# Side-chain swaps in a minibinder against Fusobacterium EIIB

The binder covers two regions of its target, the PTS transporter subunit EIIB from Fusobacterium. One is an N-terminal helix mixing greasy and basic side chains. The other is a set of strands and nearby segments where isoleucines lie among charged residues.

Target sequence: MKDTEKRGRLSSFFKSFSDKIQGKEAPKKIDTSKMSDDDFCELVIKELGGFENLILVDSCITRLRIEVKETEKINSEKIEALGSEGIIKVGENRLQIIFGDKAALIEKHYNKIKKDIEERLHHHSK

Starting binder, 87 residues: QLRLYINFEENVDFFENPSYSEEEKLSFANFIIEQAREVNSEEGIMEVARLILSGEGDEEYESLSPLEQAQFRFFRRMFRFLRRIAQ

The two are predicted to dock like this:
Amino acid sequence: MKDTEKRGRLSSFFKSFSDKIQGKEAPKKIDTSKMSDDDFCELVIKELGGFENLILVDSCITRLRIEVKETEKINSEKIEALGSEGIIKVGENRLQIIFGDKAALIEKHYNKIKKDIEERLHHHSK
Amino acid sequence: QLRLYINFEENVDFFENPSYSEEEKLSFANFIIEQAREVNSEEGIMEVARLILSGEGDEEYESLSPLEQAQFRFFRRMFRFLRRIAQ
């Protein structure tokens, strides 16, 4: 009796948890094979709420680590459709997005945008 | 609206990765527990933690699907982390 109760408990727990966190239909993947890397990265940044929403961006192995101003500006359905294997919250405004080998590419593109904006502001200061 | 989701196999090593602070690990663990509380009682979550940490859950492990086994391994590492920081 005790063994039967214990045996069903884990499977029941894992099913209810899966239905909660992954229970909606996954969005259909977007075909990015015809996008340039720059266009892909720009779309990812747009769906994270745009450059202005991003406070910190770096990458570690397969993860893009971000801090954002407003998490509600993130289009997580589109991020998943663009190939992310997970979006997890690790702080109030801190997220980690699993993008595999694309994580470093996105960080690099973000840094290019940041430097370009800083150079334009410096050049056009009056 | 923010849709959170997890590939458990890709995240099994998160709690043991020294690149993440204890604050980041605790925040992730708290997120997971908050999601679990929406569909399980506190007593049920504590019983699952007890089964996994004591080894009593190992009997059920072999009957779990591959996806459930990945969840088992993820939760085991998370509960071990939570036990460690509670001491």
């Amino acid at each position: 009796m005790k063994d039967t109760e214990k045996r069903g408990r884990l499977s029941s727990f894992f099913k209810s948890f899966s239905d909660k966190i992954q229970g909606k239909e996954a969005p259909k993947k977007i075909d990015t094979s015809k996008m340039s890397d720059d266009d892909f990265c720009e779309l990812v940044i747009k769906e994270l709420g745009g450059f202005e929403n991003l406070i910190l961006v770096d990458s570690c192995i397969t993860r893009l680590r971000i801090e954002v101003k407003e998490t509600e500006k993130i289009n997580s359905e589109k991020i998943e459709a663009l190939g992310s294997e997970g979006i997890i919250k690790v702080g109030e405004n801190r997220l980690q997005i699993i993008f595999g080998d694309k994580a470093a590419l996105i960080e690099k593109h973000y840094n290019k945008i940041k430097k370009d904006i800083e150079e334009r502001l410096h050049h056009h200061s009056k | 609206q923010l849709r959170l989701y997890i590939n458990f196999e890709e995240n099994v090593d998160f709690f043991e990765n020294p690149s993440y602070s204890e604050e980041e690990k605790l925040s992730f663990a708290n997120f997971i527990i908050e999601q679990a509380r929406e569909v399980n009682s506190e007593e049920g979550i504590m019983e699952v933690a007890r089964l996994i940490l004591s080894g009593e859950g190992d009997e059920e492990y072999e009957s779990l699907s591959p996806l459930e086994q990945a969840q088992f391994r993820f939760f085991r590492r998370m509960f071990r982390f939570l036990r460690r920081i509670a001491q």

All structures and outcomes here come from a structural model and are predictions, unverified by experiment. Each variant is built on and compared with the current lead, initially the starting binder. Swaps always refer to the binder and come in pairs, so their separate effects can only be inferred.

## 1. Y5V + F72Y

Predicted binding is weaker. In the binder's N-terminal loop, Tyr5 lies across target Glu80 and the Ser84–Ile87 stretch, hydrogen bonding to Ser84. Valine keeps the backbone bond to Ile87 but packs only against Glu80. In helix 5, Tyr72 meets target Leu10 and Phe14 just as phenylalanine does, so the missing ring at position 5 is the likelier cause.

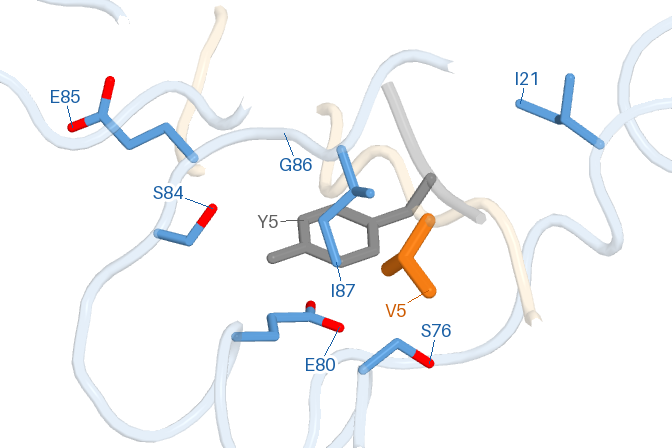
Y5V near target Glu80 and Ser84–Ile87, with the old side chain gray, the new one orange and target residues blue. Only one of the repeated predictions is pictured each time, with dashes for its possible hydrogen bonds; the discussion ignores those that don't recur across predictions.

## 2. L51W + E56A

The pair leaves predicted binding essentially unchanged. Leu51 in binder helix 3 rests on target Arg9 and Leu10, whereas tryptophan finds no lasting contact. Loop residue 56 goes from grazing target Lys6 to making no steady contact. Neither original side chain seems essential.

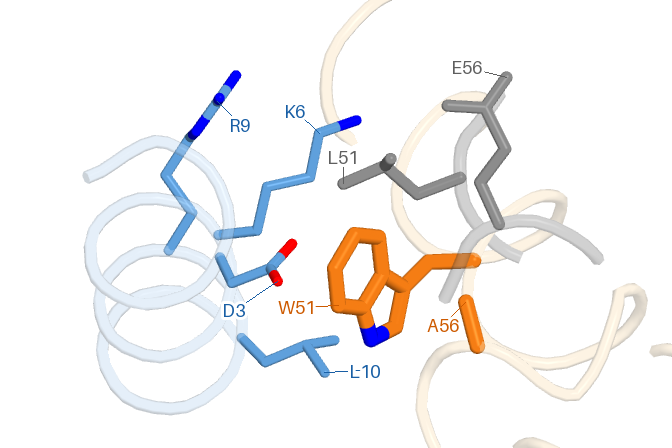
L51W and E56A beside target Lys6, Arg9 and Leu10.

## 3. F28L + L51V

Predicted binding stays about level. Leucine at position 28, in binder helix 2, preserves the packing against target Ile88. The shorter Val51 keeps target Leu10 but loses Arg9. Smaller hydrophobic residues appear adequate here, and the starting binder remains the current lead.

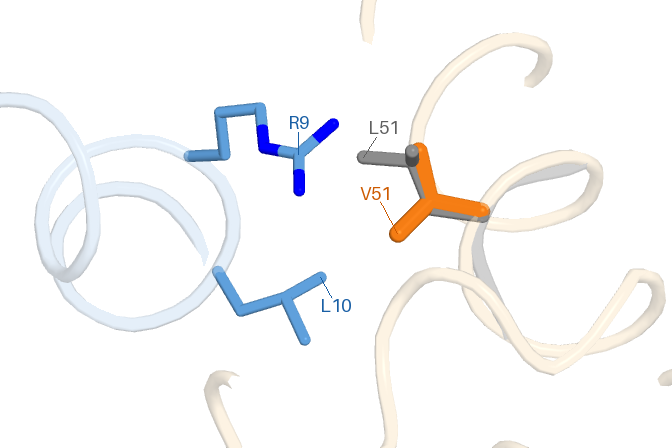
L51V near target Arg9 and Leu10, with the old binder laid onto the new pose.

## 4. L2R + V39W

Predicted binding is far weaker, and the model cannot place the binder reliably. In the current lead, loop residue Leu2 touches target Ile74, while Val39 in helix 2 fits against target Ser16 and Lys20. A charge at the first site or a bulky ring at the second could be disruptive, but there are no trustworthy new contacts to tell.

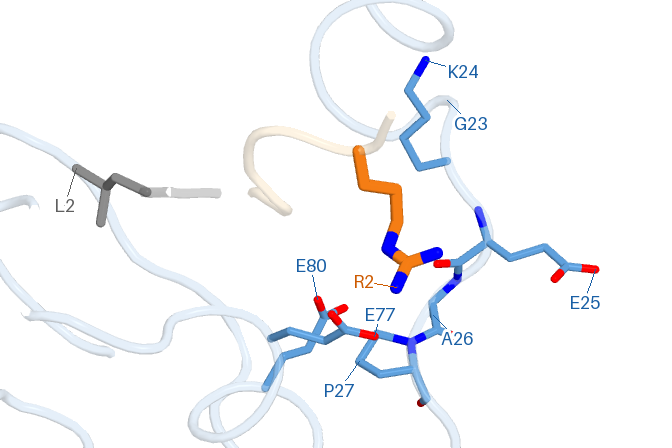
L2R laid onto the earlier design's pose, near target Gly23–Pro27, Glu77 and Glu80.

## 5. E24R + S27A

These helix 2 swaps reduce predicted binding. Glu24 only brushes target Gln96, but arginine reaches target Arg65 and brings two positive charges together. Alanine gives up Ser27's packing and hydrogen bond with target Val90. Variants 2 and 3 lose that bond without evident cost, which points toward charge repulsion.

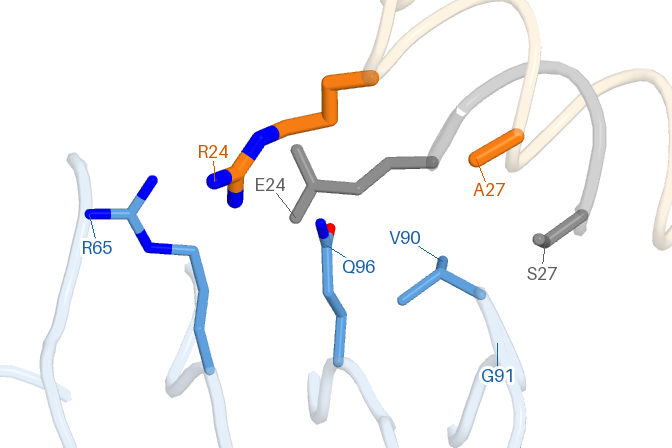
E24R and S27A near target Arg65, Val90 and Gln96.

## 6. L4Y + E56W

Predicted binding is stronger. In the binder's N-terminal loop, Leu4 touches only target Ile87, while tyrosine extends across Ile87, Ile88 and Lys89. Trp56 turns a glancing contact with target Lys6 into packing on Lys6, Arg7 and Leu10. Both rings plausibly help by covering nonpolar surface, including the carbon stems of basic side chains. This variant becomes the current lead.

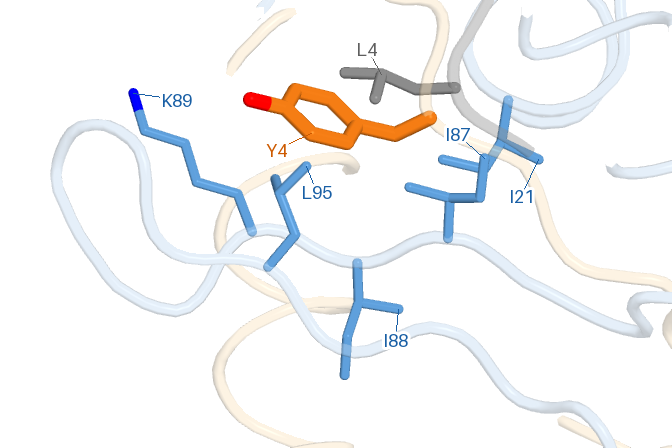
L4Y beside target Ile87, Ile88 and Lys89.

## 7. Y5F + Q71M

With this pair, predicted binding is improved. Phe5 loses the tyrosine's hydrogen bonds to target Glu80 and Ser84, yet retains its broad packing and the backbone bond to Ile87. Taken with variant 1, this suggests the ring matters more than the hydroxyl. In helix 5, Gln71 packs and hydrogen bonds at target Phe14; methionine drops the bond but spreads over Phe14, Phe17 and Ser18, a good match for a flexible, greasy chain. Both swaps are kept.

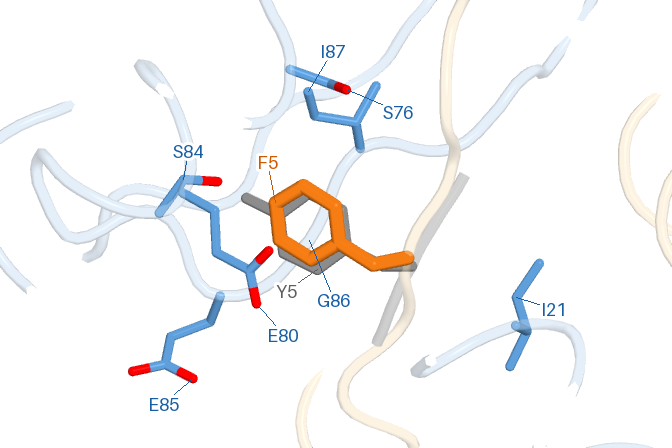
Y5F against target Glu80 and Ser84–Ile87.

## 8. E10A + N40D

The result is stronger predicted binding. Ala10 in binder helix 1 still touches target Glu85, though the glutamate's contacts with Arg63 and Ile98 disappear. Removing an acid next to Glu85 may relieve repulsion. Loop residue Asp40 stays on target Phe13 but loses the hydrogen bond to Ser16. Elsewhere, binder Ser19 and Tyr20 gain packing on target Ile61. The current lead now includes both swaps.

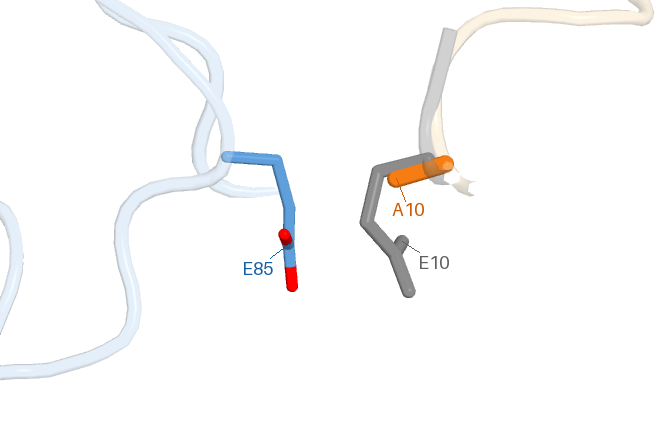
E10A next to target Glu85, with the old binder laid onto the new pose.

## 9. F28I + E38D

Predicted binding drops sharply, with no dependable pose. In the current lead's helix 2, Phe28 lies against target Arg63 and Ile88, and Glu38 forms a salt bridge with target Lys20. Leucine is tolerated at 28 in variant 3, so ring loss alone is an unlikely explanation. Isoleucine's branching near the backbone or aspartate's shorter reach might be responsible.

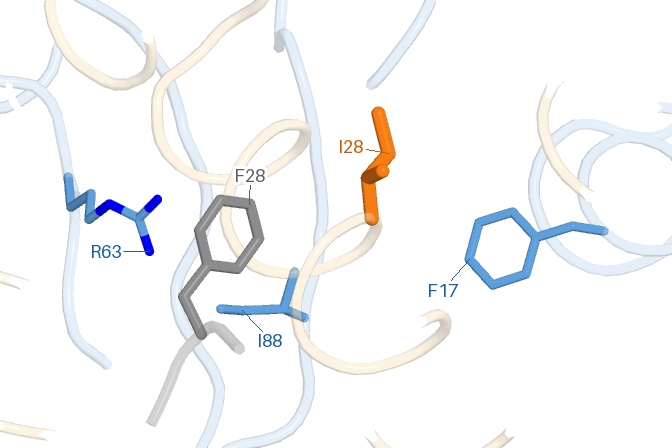
F28I laid onto the earlier design's pose, near target Phe17, Arg63 and Ile88.

## 10. E47D + L67I

There is little change in predicted binding. Shortening Glu47 in binder helix 3 removes its salt bridge with target Arg9, which therefore looks dispensable. In helix 5, Leu67 only skims target Ser18 and Gln22, and isoleucine makes no steady contact. Neither swap is kept.

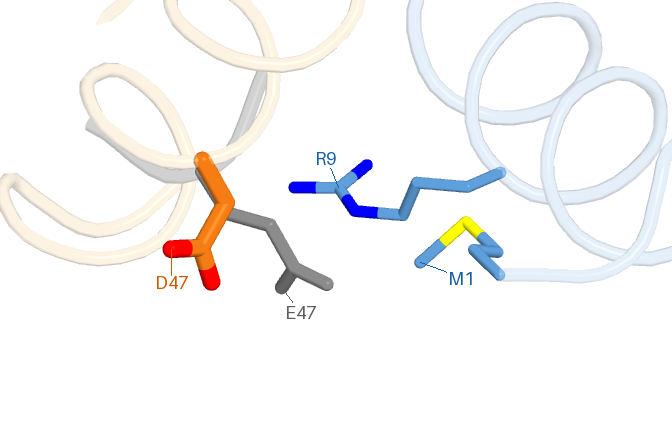
E47D near target Met1 and Arg9.

## 11. R3L + G44D

Predicted binding is greatly reduced. Arg3 in the binder's N-terminal loop makes a salt bridge to target Glu80 and a backbone hydrogen bond to Ser76. Leucine holds neither, the pose shifts, and binder Leu2 leaves target Thr71, Ile74 and Leu95. Position 44 in helix 3 is marginal before and after, grazing target Arg9 and then Lys6. The arginine may be what pins the loop down.

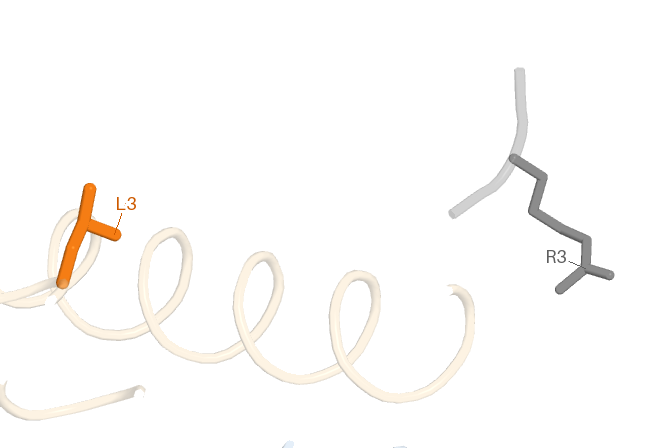
R3L with the old binder laid onto the new pose and no target residue close enough to draw.

## 12. A36I + E60D

This variant has much weaker predicted binding. Ala36 in binder helix 2 nestles against target Phe13 and Phe17. Isoleucine retains only Phe17, and binder Asp40 also loses Phe13, suggesting that added bulk pushes the helices apart. In helix 4, Asp60 gives up the glutamate's salt bridge to target Lys6, though it also escapes the like-charged Asp3.

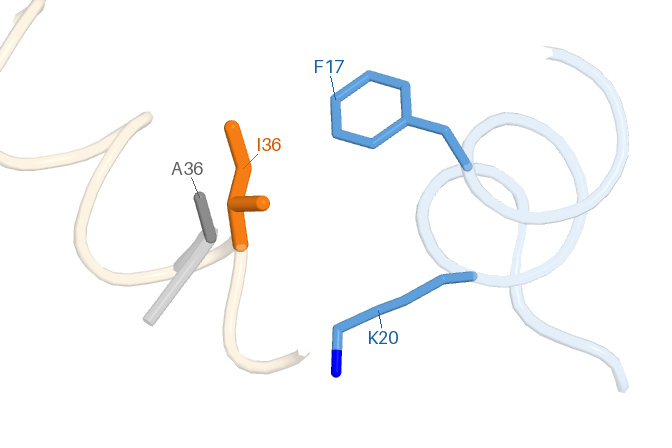
A36I near target Phe17 and Lys20, with the old binder laid onto the new pose.

## 13. F31D + V48I

Predicted binding is reduced. Phe31 in binder helix 2 spans target Ile21, Ile88 and Lys89; aspartate trades these for a salt bridge with Arg63. In helix 3, Ile48 keeps target Phe13 and adds Arg9 and Leu10. The gains apparently fail to replace a ring that bridges the target's helix and strands.

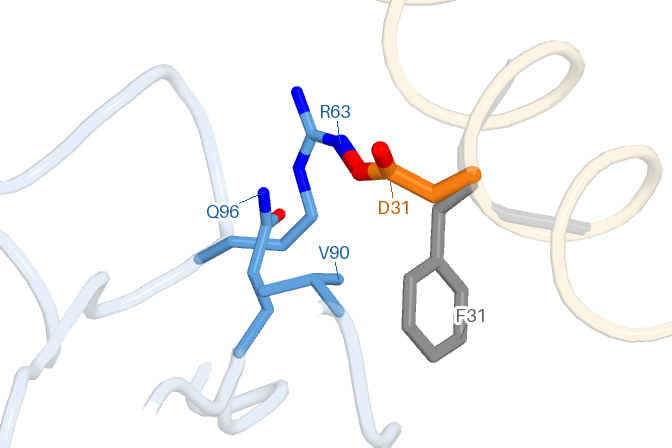
F31D near target Arg63, Val90 and Gln96, with the old binder laid onto the new pose.

## 14. L2H + N7G

A large loss in predicted binding follows these N-terminal loop swaps. His2 abandons leucine's hydrophobic seat on target Thr71, Ile74 and Leu95. Gly7 scarcely reaches target Glu85, which asparagine holds through backbone and side-chain hydrogen bonds. Binder Arg3 and Tyr4 lose contacts too, as though a more polar tip and a more flexible backbone loosen the whole segment.

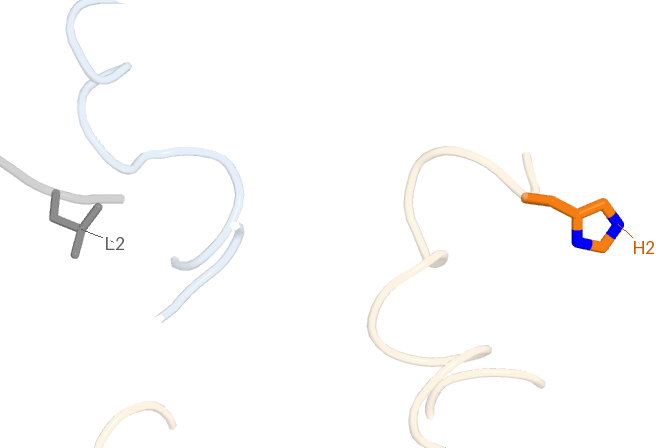
L2H with the old binder laid onto the new pose and no target residue within drawing range.

## 15. F31M + E47P

Predicted binding is substantially weaker. Met31 keeps target Ile88 but exchanges Ile21 and Lys89 for Arg63, Val90 and Gln96, again breaking the bridge to the target helix. Pro47 loses the salt bridge to target Arg9. Variant 10 tolerates that loss, so any harm from proline more likely comes from distorting binder helix 3.

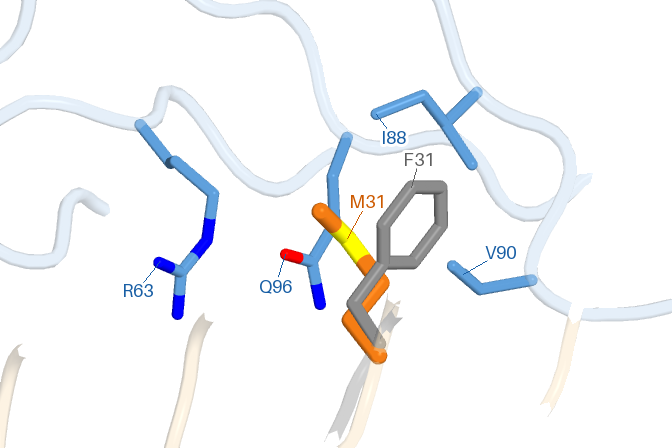
F31M among target Arg63, Ile88, Val90 and Gln96, with the old binder laid onto the new pose.

## 16. E24D + V39T

The model gives far weaker predicted binding and an uncertain placement. In the current lead's helix 2, Glu24 pairs with target Arg65, and Val39 sits on target Ser16 and Lys20. Aspartate shortens the first, and threonine makes the second polar. Both variants that replace Val39 lose a reliable pose, which casts suspicion on that position without isolating it.

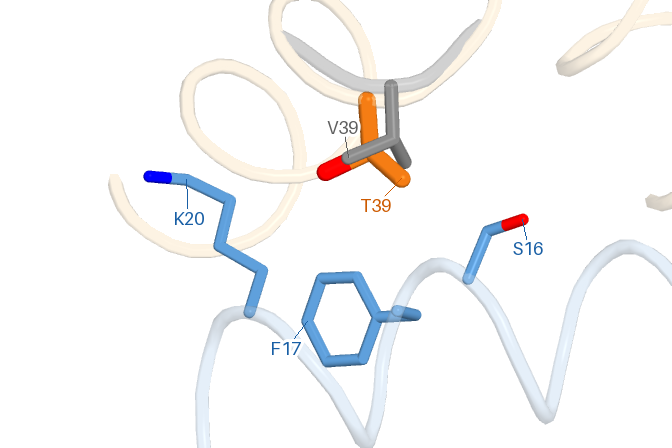
V39T laid onto the earlier design's pose, near target Ser16, Phe17 and Lys20.

## 17. F8I + L64Q

Predicted binding falls steeply. Phe8 in binder helix 1 covers target Phe17, Ile21 and Gln22, while isoleucine makes no stable contact. Binder Leu2, Tyr4 and Ile6 also lose packing. Loop residue Leu64 has only a faint contact with target Arg7 for glutamine to give up, so the missing ring is the more obvious explanation.

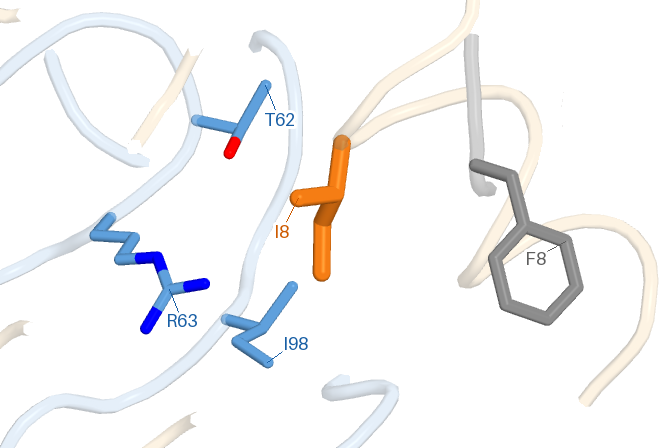
F8I near target Thr62, Arg63 and Ile98, with the old binder laid onto the new pose.

## 18. E24Q + E68M

Predicted binding is roughly unchanged. Gln24 loses the salt bridge with target Arg65 and just grazes Cys60. In helix 5, Met68 replaces a salt bridge to target Arg7 and a hydrogen bond to Ser11 with packing along Ser11, Phe14 and Lys15. That packing may offset the lost polar contacts. The current lead stands.

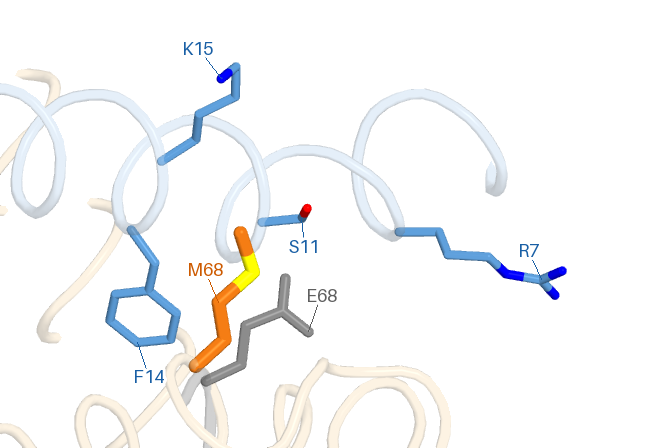
E68M beside target Arg7, Ser11, Phe14 and Lys15.

## What the target favors

The best design is variant 8, carrying L4Y + Y5F + E10A + N40D + E56W + Q71M. Its predicted binding is much stronger than the starting binder's, and its modelled interface is confident.

Final binder: QLRYFINFEANVDFFENPSYSEEEKLSFANFIIEQAREVDSEEGIMEVARLILSGWGDEEYESLSPLEQAMFRFFRRMFRFLRRIAQ

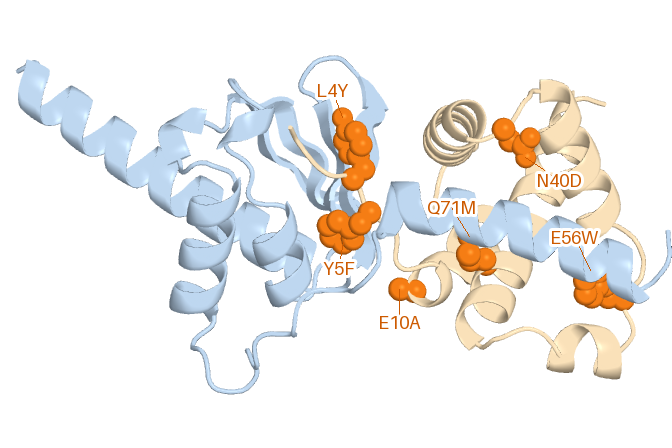
The final complex, with the target pale blue, the binder pale orange and side chains that differ from the start as orange spheres.

Along the target's strands, the predictions favor a closely fitted N-terminal binder loop. It has hydrophobic Leu2 by target Ile74 and Leu95, Arg3 opposite target Glu80, rings at 4 and 5 over target Ser84–Lys89, and Asn7 bonded to target Glu85. Small, uncharged Ala10 also suits the spot beside Glu85.

On the target's helix, they favor nonpolar cover for Leu10, Phe13, Phe14, Phe17 and Ile21. Binder Phe8, Phe31, Trp56 and Met71 supply it, together with Phe72 and Phe75, while Ala36 and Val39 seem best left compact and nonpolar.

The predictions argue against removing the rings at binder positions 5, 8 or 31, putting polar residues at 2, placing a positive charge opposite target Arg65, or introducing proline into helix 3. Salt bridges from binder positions 24, 47 and 68 appear individually expendable, and position 51 accepts varied sizes. Because every swap has a partner, these preferences remain inferences.